# Nanobody variants against a Caudoviricetes HNH homing endonuclease

The target is an HNH homing endonuclease from Caudoviricetes: MIEEWKDIKGYEGLYQVSNLGNVYSNITKKKLKARIKIHSYLGVVLYNNEVAKHYTIHRLVAEAFIPNPENKPQVNHIDEDKTNNMVPNLEWVTAKENANHGTRNKRMSHRIKAIDIATGEYNNYNSIRECGRKLNISSGNISKQLNRKIKHVGGYVFEYSK

The starting nanobody, numbered sequentially rather than by an antibody scheme, is: QVKLEESGGGLVQAGGSLRLSCAASERTLSKYPMAWFRQAPGAEREFVAVIRKDASDTYYADSVKGRFTISRDNAKVTVYLQMNNLKREDTAVYFCAVIVPDEDDDDDKLKFYWGQGTQVTVSS

Co-folded model of the target and the binder:
Amino acid sequence: MIEEWKDIKGYEGLYQVSNLGNVYSNITKKKLKARIKIHSYLGVVLYNNEVAKHYTIHRLVAEAFIPNPENKPQVNHIDEDKTNNMVPNLEWVTAKENANHGTRNKRMSHRIKAIDIATGEYNNYNSIRECGRKLNISSGNISKQLNRKIKHVGGYVFEYSK
Amino acid sequence: QVKLEESGGGLVQAGGSLRLSCAASERTLSKYPMAWFRQAPGAEREFVAVIRKDASDTYYADSVKGRFTISRDNAKVTVYLQMNNLKREDTAVYFCAVIVPDEDDDDDKLKFYWGQGTQVTVSS
């Protein structure tokens, strides 16, 4: 997935957010450090006119990249990994839909292939979460590898499979 | 004790040009980014342009690209904004800022030092 950048609303010219969940400062020319914030979401602090405001990265990504014509109030992590803020892992939801997430997660799960980098042998799994459980690898790291943010994890590379 | 003084504002016809200047009182500020912001009546203050320690290292708001040029003279600790092909939409109070990153702050904190502003009015 090619990284795309958009201005953050209210911070045009100052900060941008990417479809991969990165936040960039046009002032310092560097990516901001993500910090664990309220409810274990990743967040950043943005400065405009000396006022510091706290934002969660998943909301910044969704507001910039994911249409919300029904004005749903919440953003959900489809794979339930709150550190995976890539656009494909985010969706606008109501509180009721968020409470029913387990059912929705099954419908949105993708089969994946885990490939041993030493042998080339592979196994298929019905979801990222199943794969992570069986290999003792966090779902977030599997998602990062699937999106090629990291070269490999736990001795494996991953591919989406049909 | 940080003082920023803007000058060069005024009334100009659409299509015309103005050059804004902003002088900083502290020589140590020459190592930090300097920027221009503007605030139109009834609007929030918005970013216009920034120039970093390296004078070729600039960034512009989309609305001013190709028309405005930011530059600096580090010996005088002064930043300039050359505004060409001015439009009615450019009418605003223009503020100079020095932006000081806190390199040790885990939250990537920025501190802004502001001038008092200079009025630019573009007539039709």

Every structure here, and every verdict on whether a replacement helps, harms or preserves binding, is computed rather than measured.

## P33N

P33, in the nanobody's CDR1, rests against I27 in a target loop. With asparagine there, the design is far less likely to bind, by the model. The variant yields no reliable complex, so its contacts are unknown. Proline offers a nonpolar ring and restrains the backbone, and a flexible polar residue probably supplies neither service. The starting design remains the current lead.

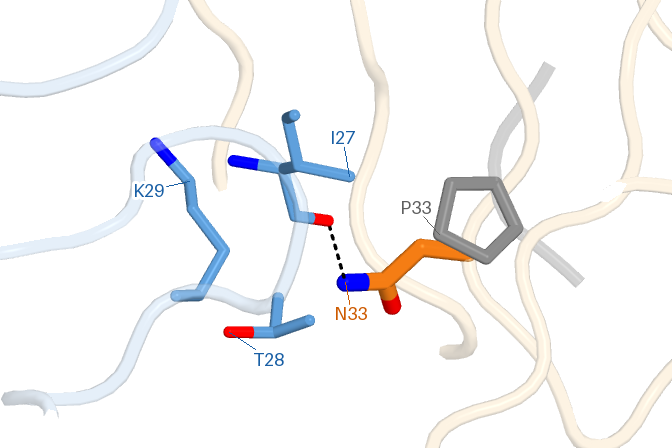
P33N beside target I27, T28 and K29, with the old side chain in gray, the new one in orange and target residues in blue. Dashes in these pictures mark polar contacts in a single prediction; the discussion ignores those that don't recur across predictions.

## F112L

F112, in CDR3, lies against target Y47 and E50. Replacing it with leucine is predicted to be severely damaging, and the model cannot place the variant on the target with any certainty. Leucine is still hydrophobic, so the likely loss is the broad aromatic face that phenylalanine presents to Y47. F112 stays.

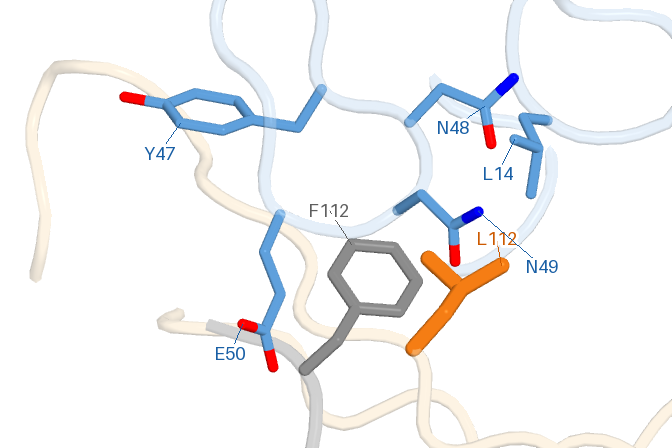
F112L with target L14, Y47, N48, N49 and E50.

## R52L

R52, in CDR2, hydrogen-bonds to the backbone of target N26 and I27. It also lies against target K29, putting like charges close together. The leucine variant comes out far ahead in the prediction and becomes the current lead.

L52 gives up the hydrogen bonds and makes nonpolar contact with I27 and K29. Nearby, binder Y59 gains a hydrogen bond to K29, while binder D57 no longer lies against that lysine. In the framework, F37 and R45 settle against target N49, and W114 loses its hydrogen bond to it. Relief of the repulsion with K29 plausibly outweighs the lost bonds.

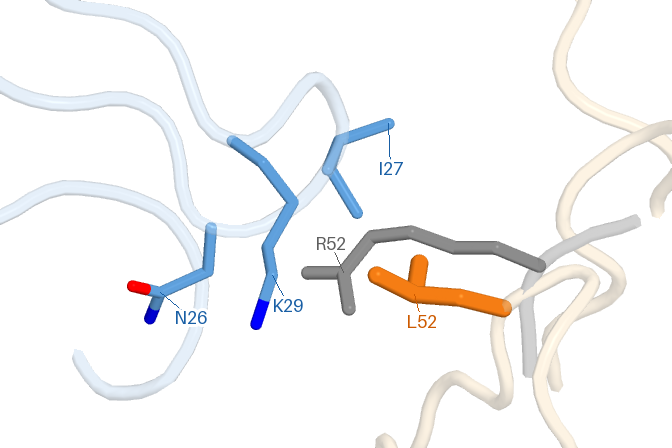
R52L with target N26, I27 and K29.

## D106N

In the current lead, D106 of CDR3 forms a salt bridge with target R35. Its neutral counterpart, asparagine, is predicted to be tolerated, with no real gain or loss. N106 only grazes R35, which suggests that the salt bridge contributes little, as is common for charge pairs exposed to water. The replacement is not carried forward.

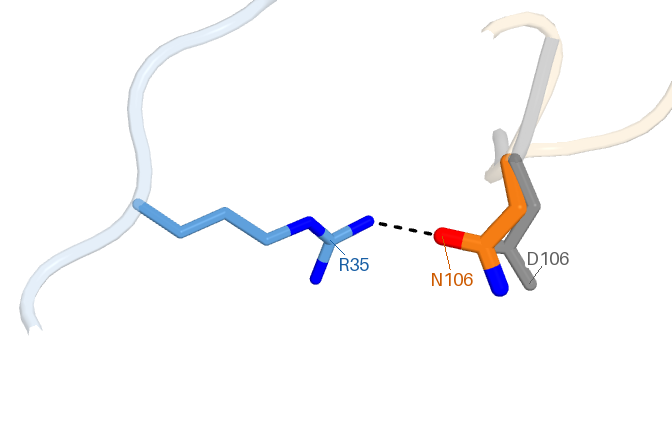
D106N with target R35.

## Y59R

Y59, in CDR2, covers target G13 and N26 and hydrogen-bonds to K29. The arginine variant comes out behind the current lead in the prediction. R59 still reaches G13 and N26, and binder F47 gains contact with target E12, but the bond to K29 is gone. Tyrosine's pairing of a flat ring with a hydroxyl probably suits this spot better, and an added positive charge near K29 may contribute to the cost.

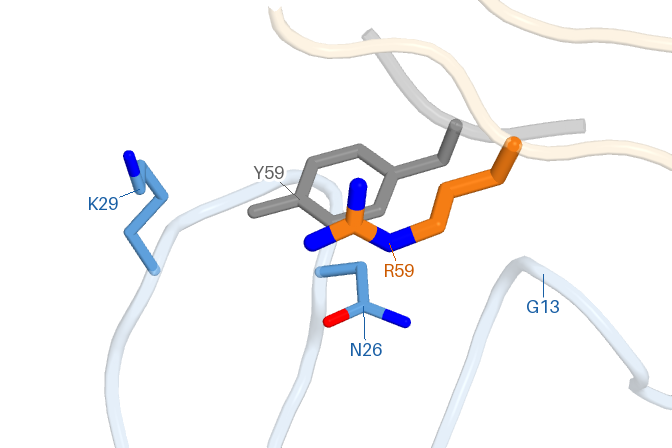
Y59R with target G13, N26 and K29.

## L110I

L110, in CDR3, touches both I27 in the target's loop and Y47 on one of its strands. Its isomer isoleucine is predicted to be strongly damaging.

I110 keeps Y47 but loses I27. Among other shifts, binder F37 leaves target N49 and binder Y59 loses its bond to K29. Since size and hydrophobicity hardly change, shape is the likely cause: isoleucine branches closer to the backbone and apparently cannot span the same gap. L110 is kept.

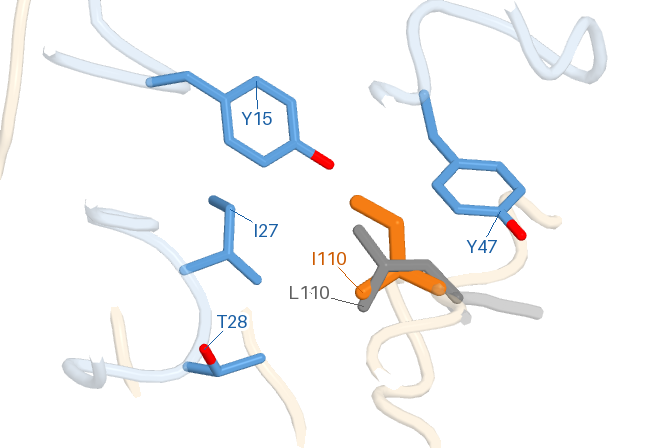
L110I with target Y15, I27, T28 and Y47.

## D108S

D108, in CDR3, sits against target L32 and hydrogen-bonds to the backbone of K33. With serine in its place, the nanobody is less likely to bind, by the model.

S108 keeps the L32 contact but trades the K33 bond for one to the backbone of target V45, while its own backbone bonds to target Y15. The wider interface shifts too, with binder F37 and R45 leaving N49 and binder F47 leaving L14. The new bonds do not appear to compensate for the hold that aspartate has on the K33 backbone, and D108 stays.

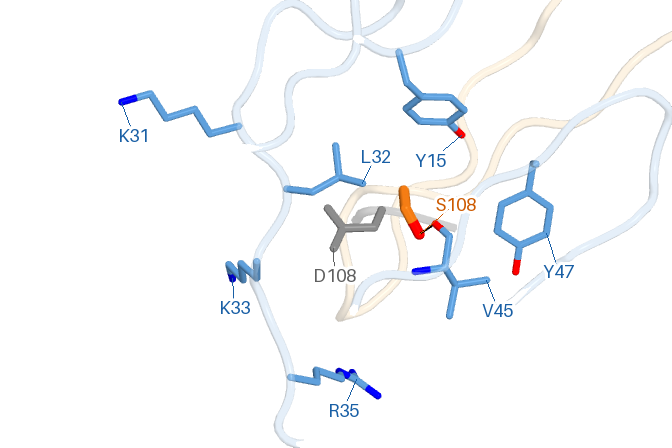
D108S with target Y15, K31, L32, K33, R35, V45 and Y47.

## D108Y

The same aspartate, with its L32 contact and K33 backbone bond, is now replaced by tyrosine. This variant also falls behind the current lead in the prediction. Y108 lies against target K30 and makes neither original contact, and binder Y59 loses its bond to K29. A small and a large replacement thus share the loss of the K33 bond and of a negative charge beside a lysine-rich stretch of the target. Either loss could explain both results.

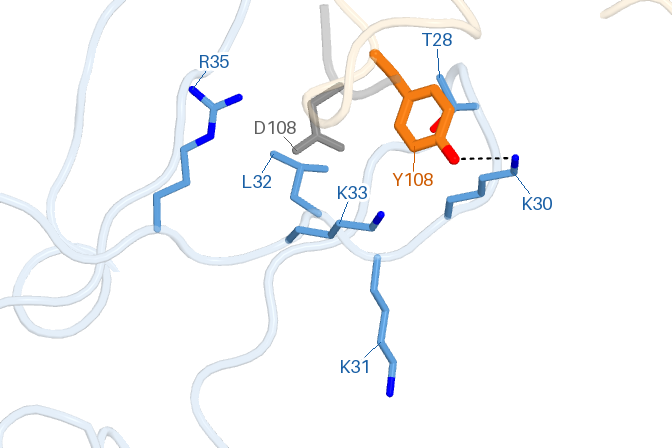
D108Y with target T28, K30, K31, L32, K33 and R35.

## Y59W

Tryptophan puts a larger aromatic group where binder Y59 meets target G13, N26 and K29. The replacement is predicted to be damaging and is dropped. W59 preserves the contacts with G13 and N26 but makes no hydrogen bond to K29. Aromatic character alone is therefore probably insufficient, and tyrosine's hydroxyl or its closer fit seems to matter.

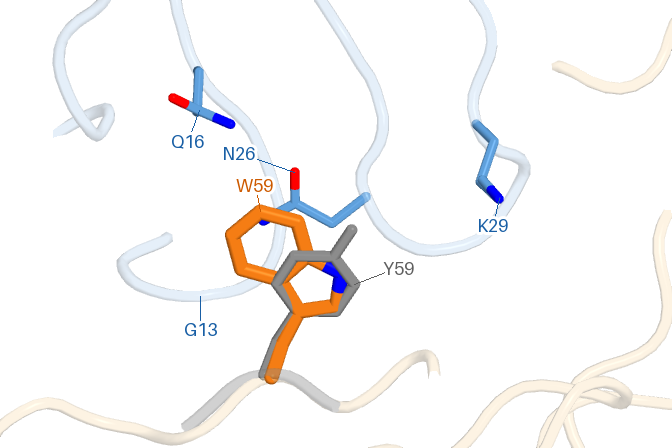
Y59W with target G13, Q16, N26 and K29.

## P33D

Aspartate replaces the CDR1 proline that rests on target I27. The variant lands far behind the current lead in the prediction, with no dependable binding arrangement to inspect. As with asparagine, the likely problem is the exchange of a rigid nonpolar ring for a polar group beside an isoleucine. The charge need not be to blame, since the neutral amide also fares very poorly.

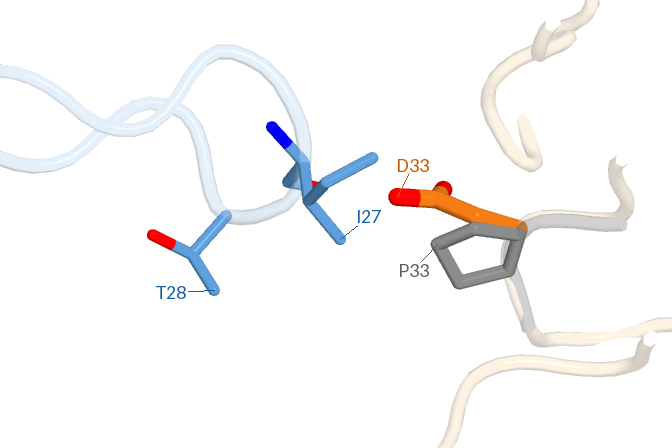
P33D laid onto the earlier design's pose, with target I27 and T28.

## Y59K

Lysine takes the place of binder Y59, which touches target G13 and N26 and bonds to K29. By the model, this variant is less likely to bind than the current lead.

K59 retains G13 and N26 without the K29 bond. Farther away, binder F37 and R45 leave N49, and binder F112 shifts from E50 toward Y47 and N49. Arginine, tryptophan and lysine all reach the same patch yet all do worse, which points to tyrosine's particular shape and hydroxyl rather than to charge alone.

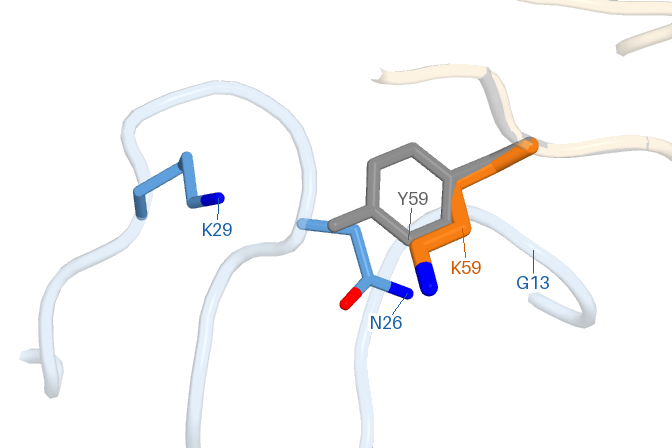
Y59K with target G13, N26 and K29.

## L110F

Phenylalanine enlarges the CDR3 leucine that spans target I27 and Y47. The replacement is predicted to be heavily damaging, and no trustworthy complex emerges. Without contacts to examine, the reason is uncertain, but a rigid ring may be too bulky for a space that leucine fits. Together with the isoleucine result, this suggests that hydrophobicity is not enough here.

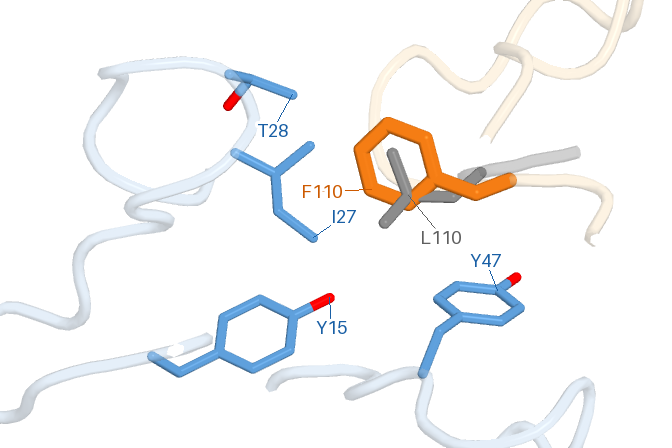
L110F with target Y15, I27, T28 and Y47.

## L52K

L52 of the current lead lies against target I27 and K29. Lysine at this CDR2 position makes the design much less likely to bind, by the model, so leucine stays.

K52 touches I27 and hydrogen-bonds to the N26 backbone, but it has no contact with K29. Binder Y59 gains a bond to target D7, while binder F37 and R45 leave N49 and binder F47 leaves L14. Lysine, like the original arginine, trails leucine despite bonding to the loop backbone. This supports the inference that positive charge is unwelcome beside K29.

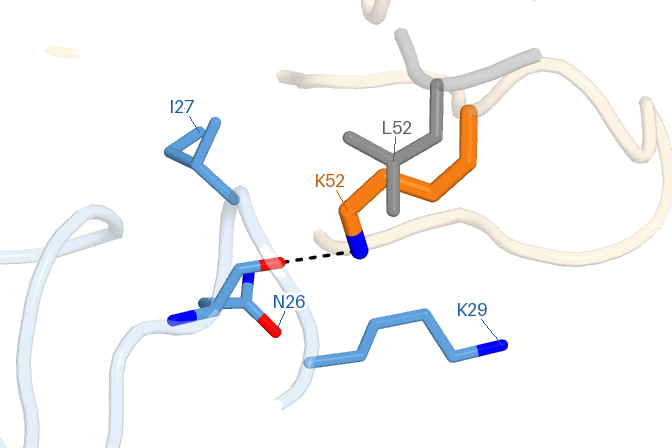
L52K with target N26, I27 and K29.

## L110P

Proline replaces binder L110 between target I27 and Y47. The variant comes out far behind in the prediction, and the model finds no convincing way to seat it. Proline has less reach than leucine and may also bend CDR3 out of shape. All the replacements tried here are nonpolar and all are very costly, so the site appears to need leucine's specific geometry.

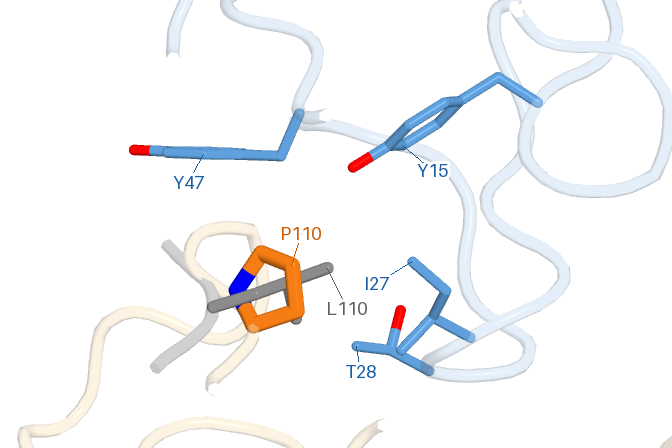
L110P with target Y15, I27, T28 and Y47.

## D105N

D105, in the acidic stretch of CDR3, makes only glancing contact with target R35. Asparagine is predicted to be tolerated, leaving the design about level with the current lead. N105 has no persistent contact with the target, consistent with a peripheral position whose charge matters little. With no advantage to offer, it is not adopted.

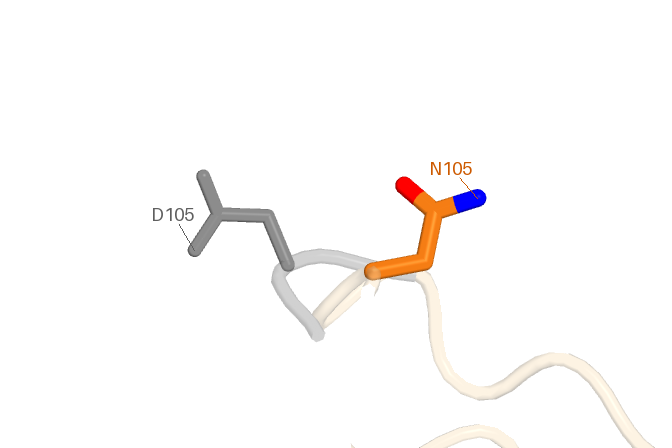
D105N, with the old binder laid onto the new pose and no target residue close enough to be drawn.

## L52Q

Glutamine replaces binder L52, which makes nonpolar contact with target I27 and K29. The replacement is predicted to be advantageous, and this variant becomes the current lead.

Q52 lies against K29 and hydrogen-bonds to the backbone of N26 and I27, as the starting arginine does. Framework R45 gains hydrogen bonds to target N49 and a salt bridge with E50. Binder V50 loses contact with I27, and binder Y59 loses its bond to K29, so that bond is not indispensable. Glutamine probably succeeds by combining arginine's backbone bonding with leucine's lack of charge.

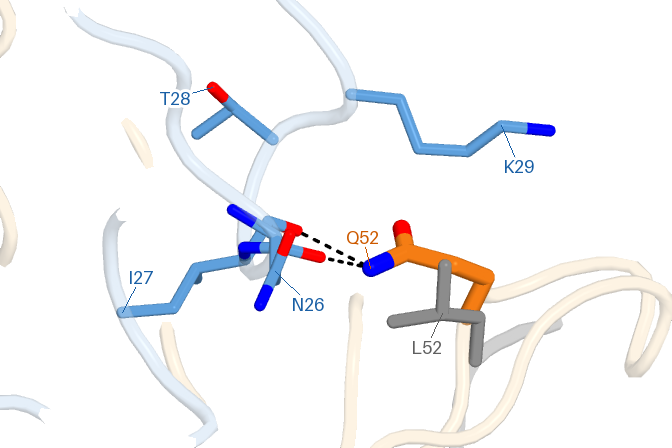
L52Q with target N26, I27, T28 and K29.

## P33S

With Q52 now in place, serine replaces the CDR1 proline on target I27. The variant is far less likely to bind than the current lead, by the model, and proline is retained.

S33 scarcely reaches I27, and binder Q52 loses its bond to that residue's backbone. In CDR3, D108 gains a salt bridge with target R35 but loses the K33 backbone bond, and D106 loses its backbone bond to R35. In line with asparagine and aspartate, the result suggests that proline both covers I27 and helps keep neighboring contacts aligned.

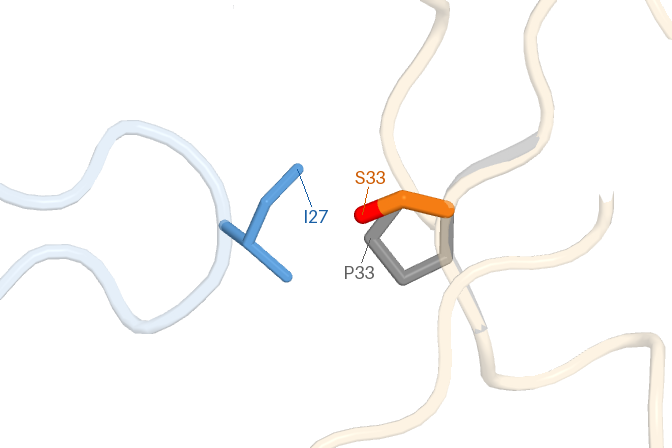
P33S, with the old binder laid onto the new pose and target I27 drawn.

## The resulting design

The best design overall differs from the start only by R52Q, reached by way of leucine. It comes out far ahead of the starting nanobody in the prediction, and its interface is modelled with confidence.

Its sequence is: QVKLEESGGGLVQAGGSLRLSCAASERTLSKYPMAWFRQAPGAEREFVAVIQKDASDTYYADSVKGRFTISRDNAKVTVYLQMNNLKREDTAVYFCAVIVPDEDDDDDKLKFYWGQGTQVTVSS

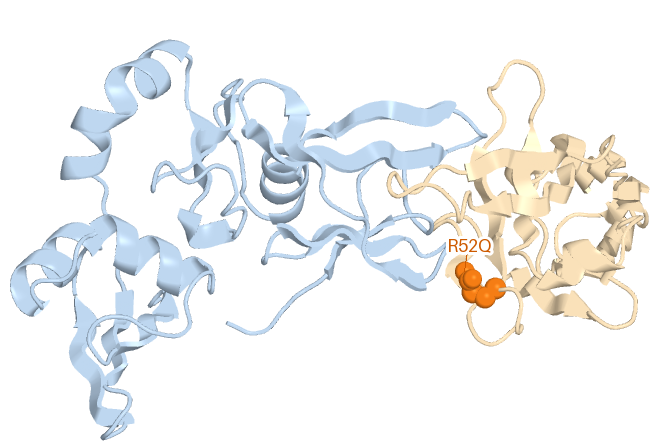
The whole final complex, with the target in pale blue, the binder in pale orange and the side chain that differs from the start as orange spheres.

## What this target wants from a binder

The predictions favor a close nonpolar fit around target I27 and Y47. On the binder, that means proline at 33, leucine at 110 and an aromatic ring at 112. Polar residues at 33, other nonpolar shapes at 110 and leucine at 112 all carry large predicted penalties.

At binder position 52, the predictions favor an uncharged side chain that can bond to the backbone of target N26 and I27. Glutamine does best, followed by leucine. Arginine and lysine are best avoided, probably because target K29 is so close.

Tyrosine is preferred at binder position 59, over target G13 and N26, and aspartate at 108, where it bonds to the K33 backbone. Binder D105 and D106 can each become asparagine with little predicted effect, so their charges look like low priorities.

The framework also takes part in the modelled interface, with F37, R45 and W114 around target N49 and E50, and F47 against G13 and L14. These positions remain untested, as do the contacts of binder D57 with K29, I99 with I27 and P101 with T28, so their individual importance is unknown.